Researcher: The target is a rubrerythrin family protein from Oscillospiraceae. Its sequence is MDTEQTVEQKRAIWQRVNPTLQPYPAEADAVNVCCMGVNAREDVEVIQGFIEEELADRRSYLACAGMAPNAAARQVMRRLAAEEGGHARKLMGVYYLVTGQVYCPAVSGGCEKCPGSWRELLRLRYHQESCGGLNYRRAGDETTDECLGEIFSELSKDEYRHARQVLGLLEKLIPIQ

The starting design, a 76-residue minibinder, is MSKEDEINKEIIKKIKKILEKLKEEYKNGMSFEDVIEKLFELWNYVESKETGPNSKSFLNKVDKEMVKLWREIRKA

This is the structural model for those sequences.
Amino acid sequence: MDTEQTVEQKRAIWQRVNPTLQPYPAEADAVNVCCMGVNAREDVEVIQGFIEEELADRRSYLACAGMAPNAAARQVMRRLAAEEGGHARKLMGVYYLVTGQVYCPAVSGGCEKCPGSWRELLRLRYHQESCGGLNYRRAGDETTDECLGEIFSELSKDEYRHARQVLGLLEKLIPIQ
Amino acid sequence: MSKEDEINKEIIKKIKKILEKLKEEYKNGMSFEDVIEKLFELWNYVESKETGPNSKSFLNKVDKEMVKLWREIRKA
Repeated sequence: MDTEQTVEQKRAIWQRVNPTLQPYPAEADAVNVCCMGVNAREDVEVIQGFIEEELADRRSYLACAGMAPNAAARQVMRRLAAEEGGHARKLMGVYYLVTGQVYCPAVSGGCEKCPGSWRELLRLRYHQESCGGLNYRRAGDETTDECLGEIFSELSKDEYRHARQVLGLLEKLIPIQ
Repeated sequence: MSKEDEINKEIIKKIKKILEKLKEEYKNGMSFEDVIEKLFELWNYVESKETGPNSKSFLNKVDKEMVKLWREIRKA
């Protein structure tokens, strides 16, 4: 992968696409996109879908943190929620750099539903994190923008790391025989 | 002996074999990311075979086997 785009290159892309919009919001400053070009526009709907999934994951971790059997497990849930928020913010920065628009999430104030037990929650979260990791890897393989591909690859690795953390919580519930 | 019980028994046997192979591949250099992807593929297989009134008991057995693998990987 080539080096990062300069501030001037990012500004030129921004001015060409949306000359009347505000320059970089804080979310865009958090994104290390050195080479993203017009080809990343082909992935705008994919990026939007991932943003909504990350925000849903964050809401789930926060809403269900109270199911944790102890403070240490609850802290893991809160930390995972914060990381999902970070993923969403990174993708919102990508969305801004690609479209010139600040992403407005579709999320309403709906009530999150938790599974019936801590073990069921952990199984669900393990599946969701693993699915997310695979989805990001596939998106990275499919995108024609190499910089976006590396971003998706990085997010995939983070989702797999989250799956590992959830497995660690599940391990503490299941005695070794 | 019910056919569901026989099917679940065979599925658990396959799962144990897959997990043992995965453990060896990890010892031989498979990345942690590849391990997680294989475990996700295993869960997809398990969900495709999950049927009937024994599904909760079956899933609990699968959880146990996956945690055994995880503990071995974490120690290595």

Where does it sit on the target?

Modeller: Its second and third helices lie against a mostly helical surface and the target's C-terminal tail. Every structure and outcome here is a computed prediction, with no binding measurements behind it. Residues I mention with numbers above 100 are the target's, and the rest are the binder's. Each mutant is compared with the parent sequence, meaning the best design so far.

Researcher: Lys68, on helix 3, has no steady target contact. Does K68R favour binding or disfavour it?

Modeller: Neither, the prediction suggests. Arg68 reaches Ile176 in the tail, but this apparently adds little, and the edit is not kept.

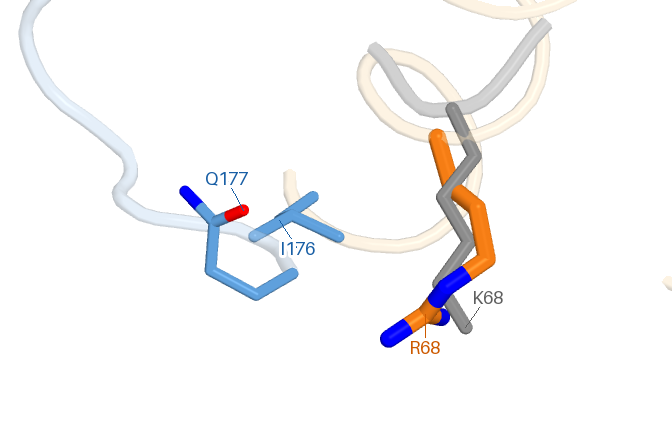
K68R near target Ile176 and Gln177, with the old side chain gray, the new one orange and target residues blue. The close-ups each come from a single predicted structure, whose polar contacts are dashed; the text counts only contacts that most of the models share.

Researcher: Glu37, on helix 2, pairs with Arg137 and hydrogen-bonds to Tyr160. Asp63, on helix 3, forms salt bridges with Arg119 and Arg123. If E37L+D63E were made, would binding suffer?

Modeller: Yes, predicted binding would suffer. The mutant cannot be placed reliably, so neither edit can be singled out.

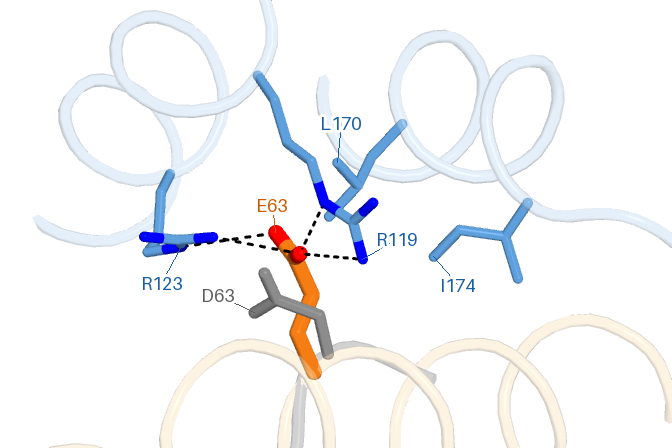
D63E beside target Arg119, Arg123, Leu170 and Ile174.

Researcher: E37N+L39I+L59V changes Glu37 again, along with Leu39, which grazes Tyr126 and Leu167, and Leu59, which grazes Arg123. Does this mutant bind better?

Modeller: No, it is predicted to bind worse. Its position is uncertain, leaving no contacts to explain why.

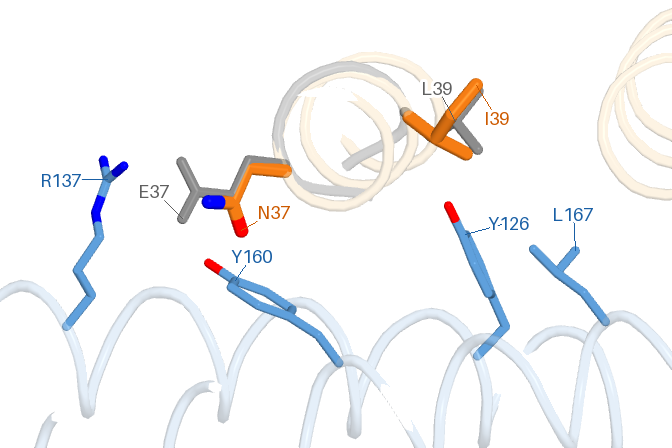
E37N+L39I laid onto the parent sequence's pose, with target Tyr126, Arg137, Tyr160 and Leu167.

Researcher: On helix 3, Val67 rests against Leu170, Glu171 and Ile174, while Leu59 hardly reaches Arg123. After L59M+V67I, does the binder bind more or less avidly?

Modeller: More avidly, as modelled, and this becomes the parent sequence. Met59 lies against Arg123, and Ile67 keeps valine's partners. Methionine's reach and isoleucine's extra carbon may both improve the fit, though their contributions cannot be separated.

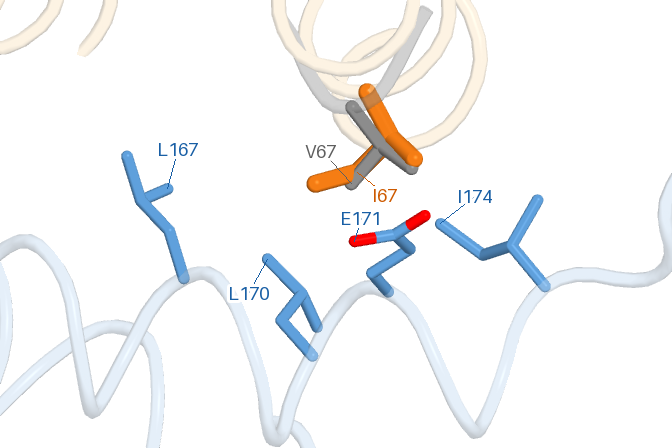
V67I among target Leu167, Leu170, Glu171 and Ile174.

Researcher: Glu37 still pairs with Arg137, and Asn44 hydrogen-bonds to His127. Arg71 pairs with Glu171 and hydrogen-bonds to the backbone there and at Ile174. Does E37L+N44D+R71H favour binding or disfavour it?

Modeller: It strongly disfavours predicted binding, and no dependable pose emerges. Histidine is probably too short to maintain arginine's network, but the other edits may also matter.

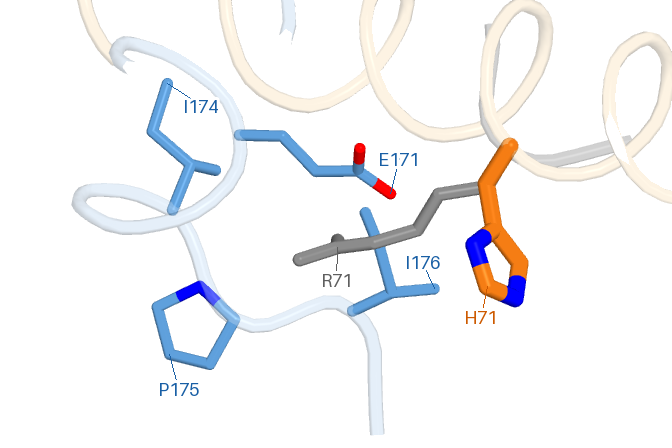
R71H beside target Glu171, Ile174, Pro175 and Ile176.

Researcher: Lys56, on helix 3, just brushes Glu120. If K56D were made, would binding suffer?

Modeller: Yes, it is expected to suffer. Asp56 puts a negative charge close to Glu120, so repulsion is a likely cause.

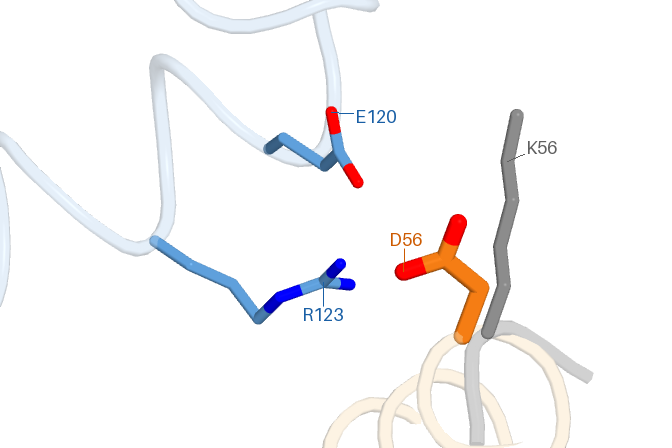
K56D near target Glu120 and Arg123.

Researcher: On helix 2, Phe32 lies against Arg164, and Leu39 now against Tyr126. Does the binder bind better with F32Y+L39F?

Modeller: No, far worse in the prediction. Both side chains grow and might crowd the interface, but without a trustworthy pose that is a guess.

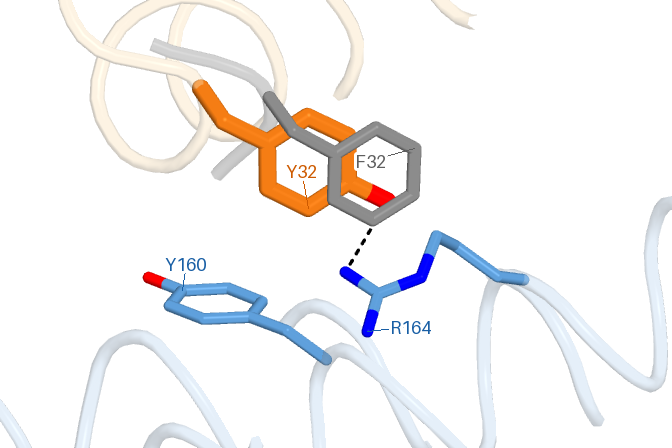
F32Y beside target Tyr160 and Arg164.

Researcher: Trp43, on helix 2, contacts Arg123 and His127, and Met59 also meets Arg123. After W43Y+M59E, does the binder bind more or less avidly?

Modeller: Less avidly, by the prediction. Tyr43 contacts Arg123 and Tyr126, and Glu59 forms a salt bridge with Arg123. That charge pair may not repay the loss of nonpolar surface.

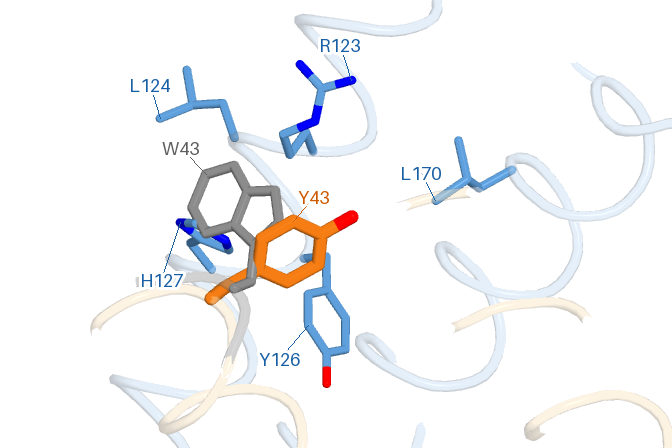
W43Y with target Arg123, Tyr126, His127 and Leu170.

Researcher: Phe40, on helix 2, covers His127, Ser130 and Cys131. Leu39 meets Tyr126, and Lys56 skims Glu120. Does L39I+F40A+K56D favour binding or disfavour it?

Modeller: It greatly favours predicted binding, and all three edits enter the parent sequence. Ile39 and Ala40 both contact Tyr126, while Asp56 has no steady partner. Removing the bulky ring may let helix 2 seat better. K56D alone was unfavourable, which points towards the other two edits without isolating either.

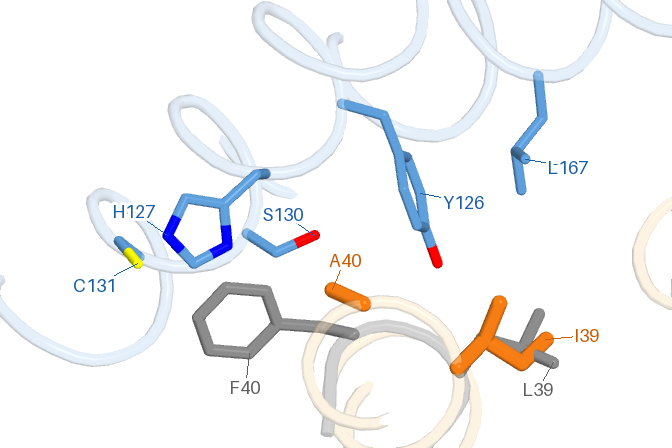
L39I+F40A with target Tyr126, His127, Ser130, Cys131 and Leu167.

Researcher: Glu33, on helix 2, leans on Tyr160, and Lys64, on helix 3, on Gln177. If E33Q+K64A were made, would binding suffer?

Modeller: Yes, modelled binding would suffer badly. Gln33 keeps the Tyr160 contact, whereas Ala64 only grazes Ile174. Lost contact with the tail may contribute, but hardly explains so large a drop.

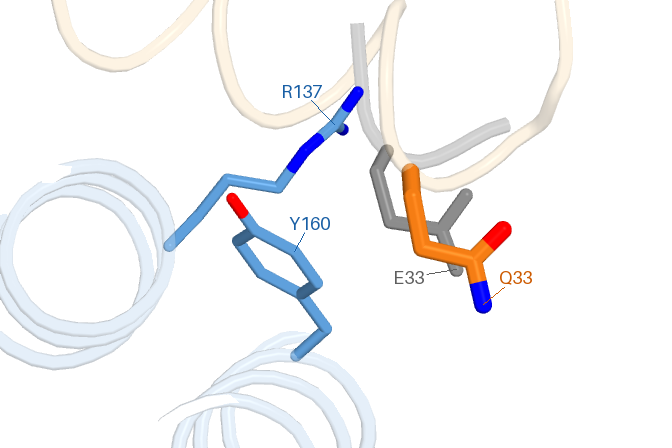
E33Q near target Arg137 and Tyr160.

Researcher: Ile36, on helix 2, touches Tyr126 and Tyr160, with a backbone hydrogen bond to Tyr126. Does the binder bind better with I36L?

Modeller: Yes, better as computed, so Leu36 joins the parent sequence. It keeps the hydrogen bond and the Tyr160 contact, and Lys64 gains contact with Ile174. Moving the side chain's branch away from the backbone may suit both the helix and this space.

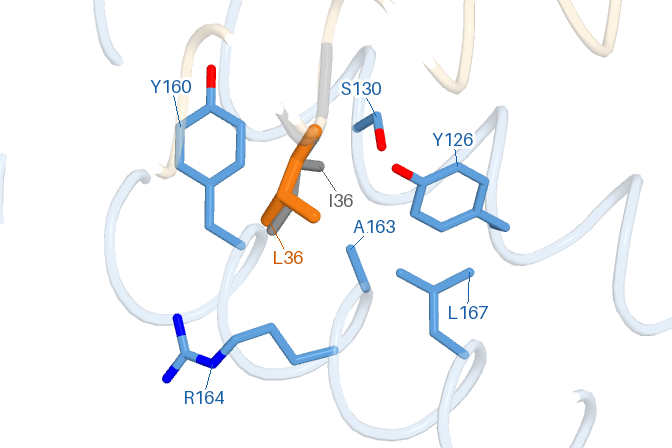
I36L among target Tyr126, Tyr160, Arg164 and Leu167.

Researcher: Leu36 now rests on Tyr160, and Asp63 still bridges Arg119 and Arg123. After L36Q+D63L, does the binder bind more or less avidly?

Modeller: Far less avidly, the prediction says. The binder shifts, Gln36 hydrogen-bonds to Arg164, and Leu63 contacts Arg123, Tyr126, Leu170 and Ile174. Losing the salt bridges and putting a polar group at position 36 could each be costly.

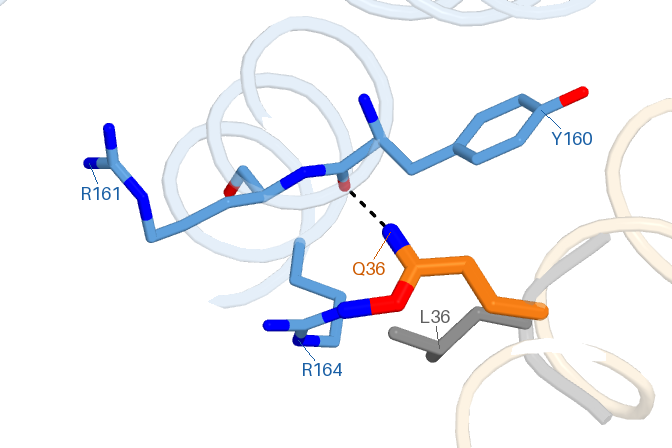
L36Q with target Tyr160, Arg161 and Arg164, the old binder laid onto the new pose.

Researcher: L36E changes only that leucine against Tyr160. Does it favour binding or disfavour it?

Modeller: It sharply disfavours computed binding. Glu36 forms a salt bridge with Arg164, but the binder shifts, and Tyr160 loses its contact with Glu33 and its hydrogen bond with Glu37. Position 36 seems to need a hydrophobic side chain to keep helix 2 seated.

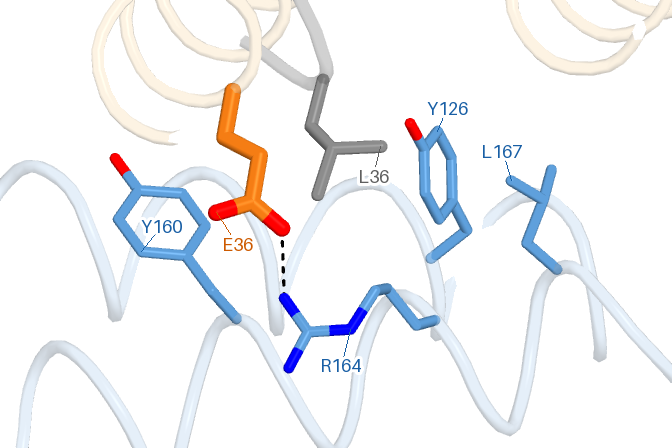
L36E among target Tyr126, Tyr160, Arg164 and Leu167.

Researcher: Glu37 touches Leu134 as well as Arg137 and Tyr160. Trp43 now sits against Arg123, Tyr126, Leu167 and Leu170. If E37T+W43Y were made, would binding suffer?

Modeller: No, it is predicted to hold steady, and the parent sequence stays. Thr37 still hydrogen-bonds to Tyr160, and Tyr43 keeps an aromatic ring against Arg123 and Tyr126, which may suffice.

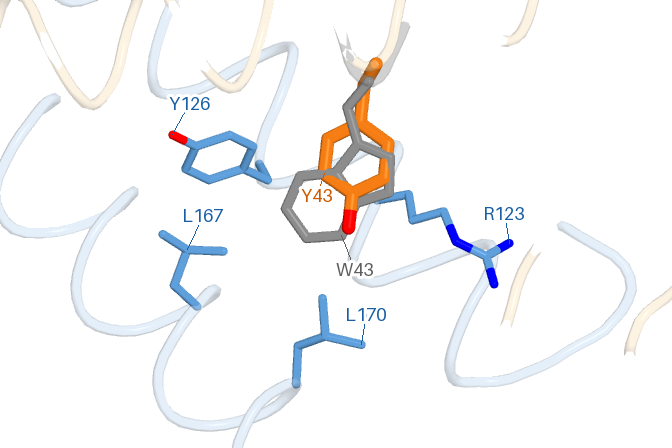
W43Y beside target Arg123, Tyr126, Leu167 and Leu170.

Researcher: E37A replaces the glutamate that meets Arg137 and Tyr160. Does the binder bind better with it?

Modeller: No, about the same as modelled, so it is not kept. Ala37 only brushes Ser130 and Tyr160. Glutamate's salt bridge and hydrogen bond therefore look dispensable here, and the earlier losses involving position 37 may owe more to the accompanying edits.

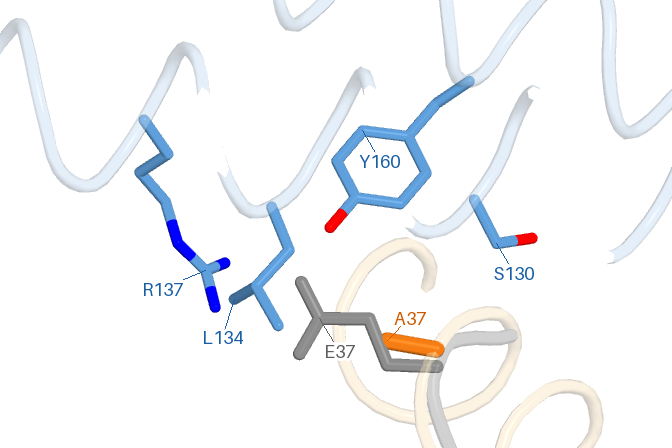
E37A near target Ser130, Leu134, Arg137 and Tyr160.

Researcher: Which design comes out best overall?

Modeller: The one carrying I36L+L39I+F40A+K56D+L59M+V67I, which has a confidently modelled interface and is predicted to bind far better than the start. Its sequence is MSKEDEINKEIIKKIKKILEKLKEEYKNGMSFEDVLEKIAELWNYVESKETGPNSDSFMNKVDKEMIKLWREIRKA

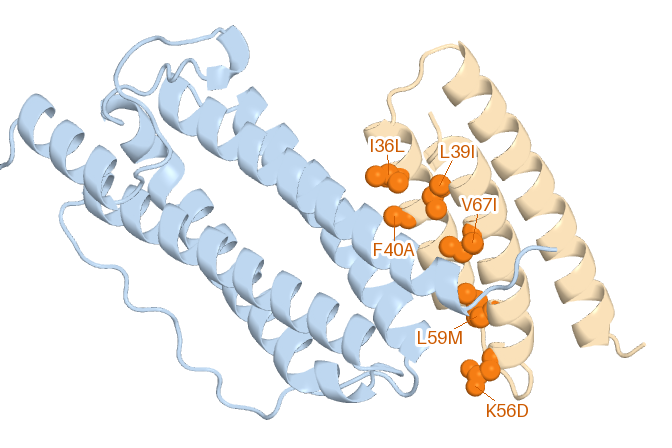
The final complex, with the target pale blue, the binder pale orange and side chains that differ from the start as orange spheres.

Researcher: What does this target want from a binder?

Modeller: The predictions favour well-fitted hydrophobic side chains on helix 2: leucine at 36 against Tyr160, isoleucine at 39 together with a small alanine at 40 against Tyr126, and an aromatic ring at 43. On helix 3, they favour Met59 against Arg123 together with Ile67 against Leu170 and Ile174.

The best design also retains Phe32 and Trp70 against Arg164, Asp63 paired with Arg119 and Arg123, Lys64 against the tail, and Arg71 and Arg74 paired with Glu171, although no mutant isolates their roles. Position 37 tolerates smaller side chains, and 68 accepts arginine.

The predictions argue against polar or charged residues at 36 and, less certainly, against extra bulk at 32 and 39 or an acid at 56 where it approaches Glu120. A new salt bridge is no assurance of better predicted binding when it comes at the expense of hydrophobic fit.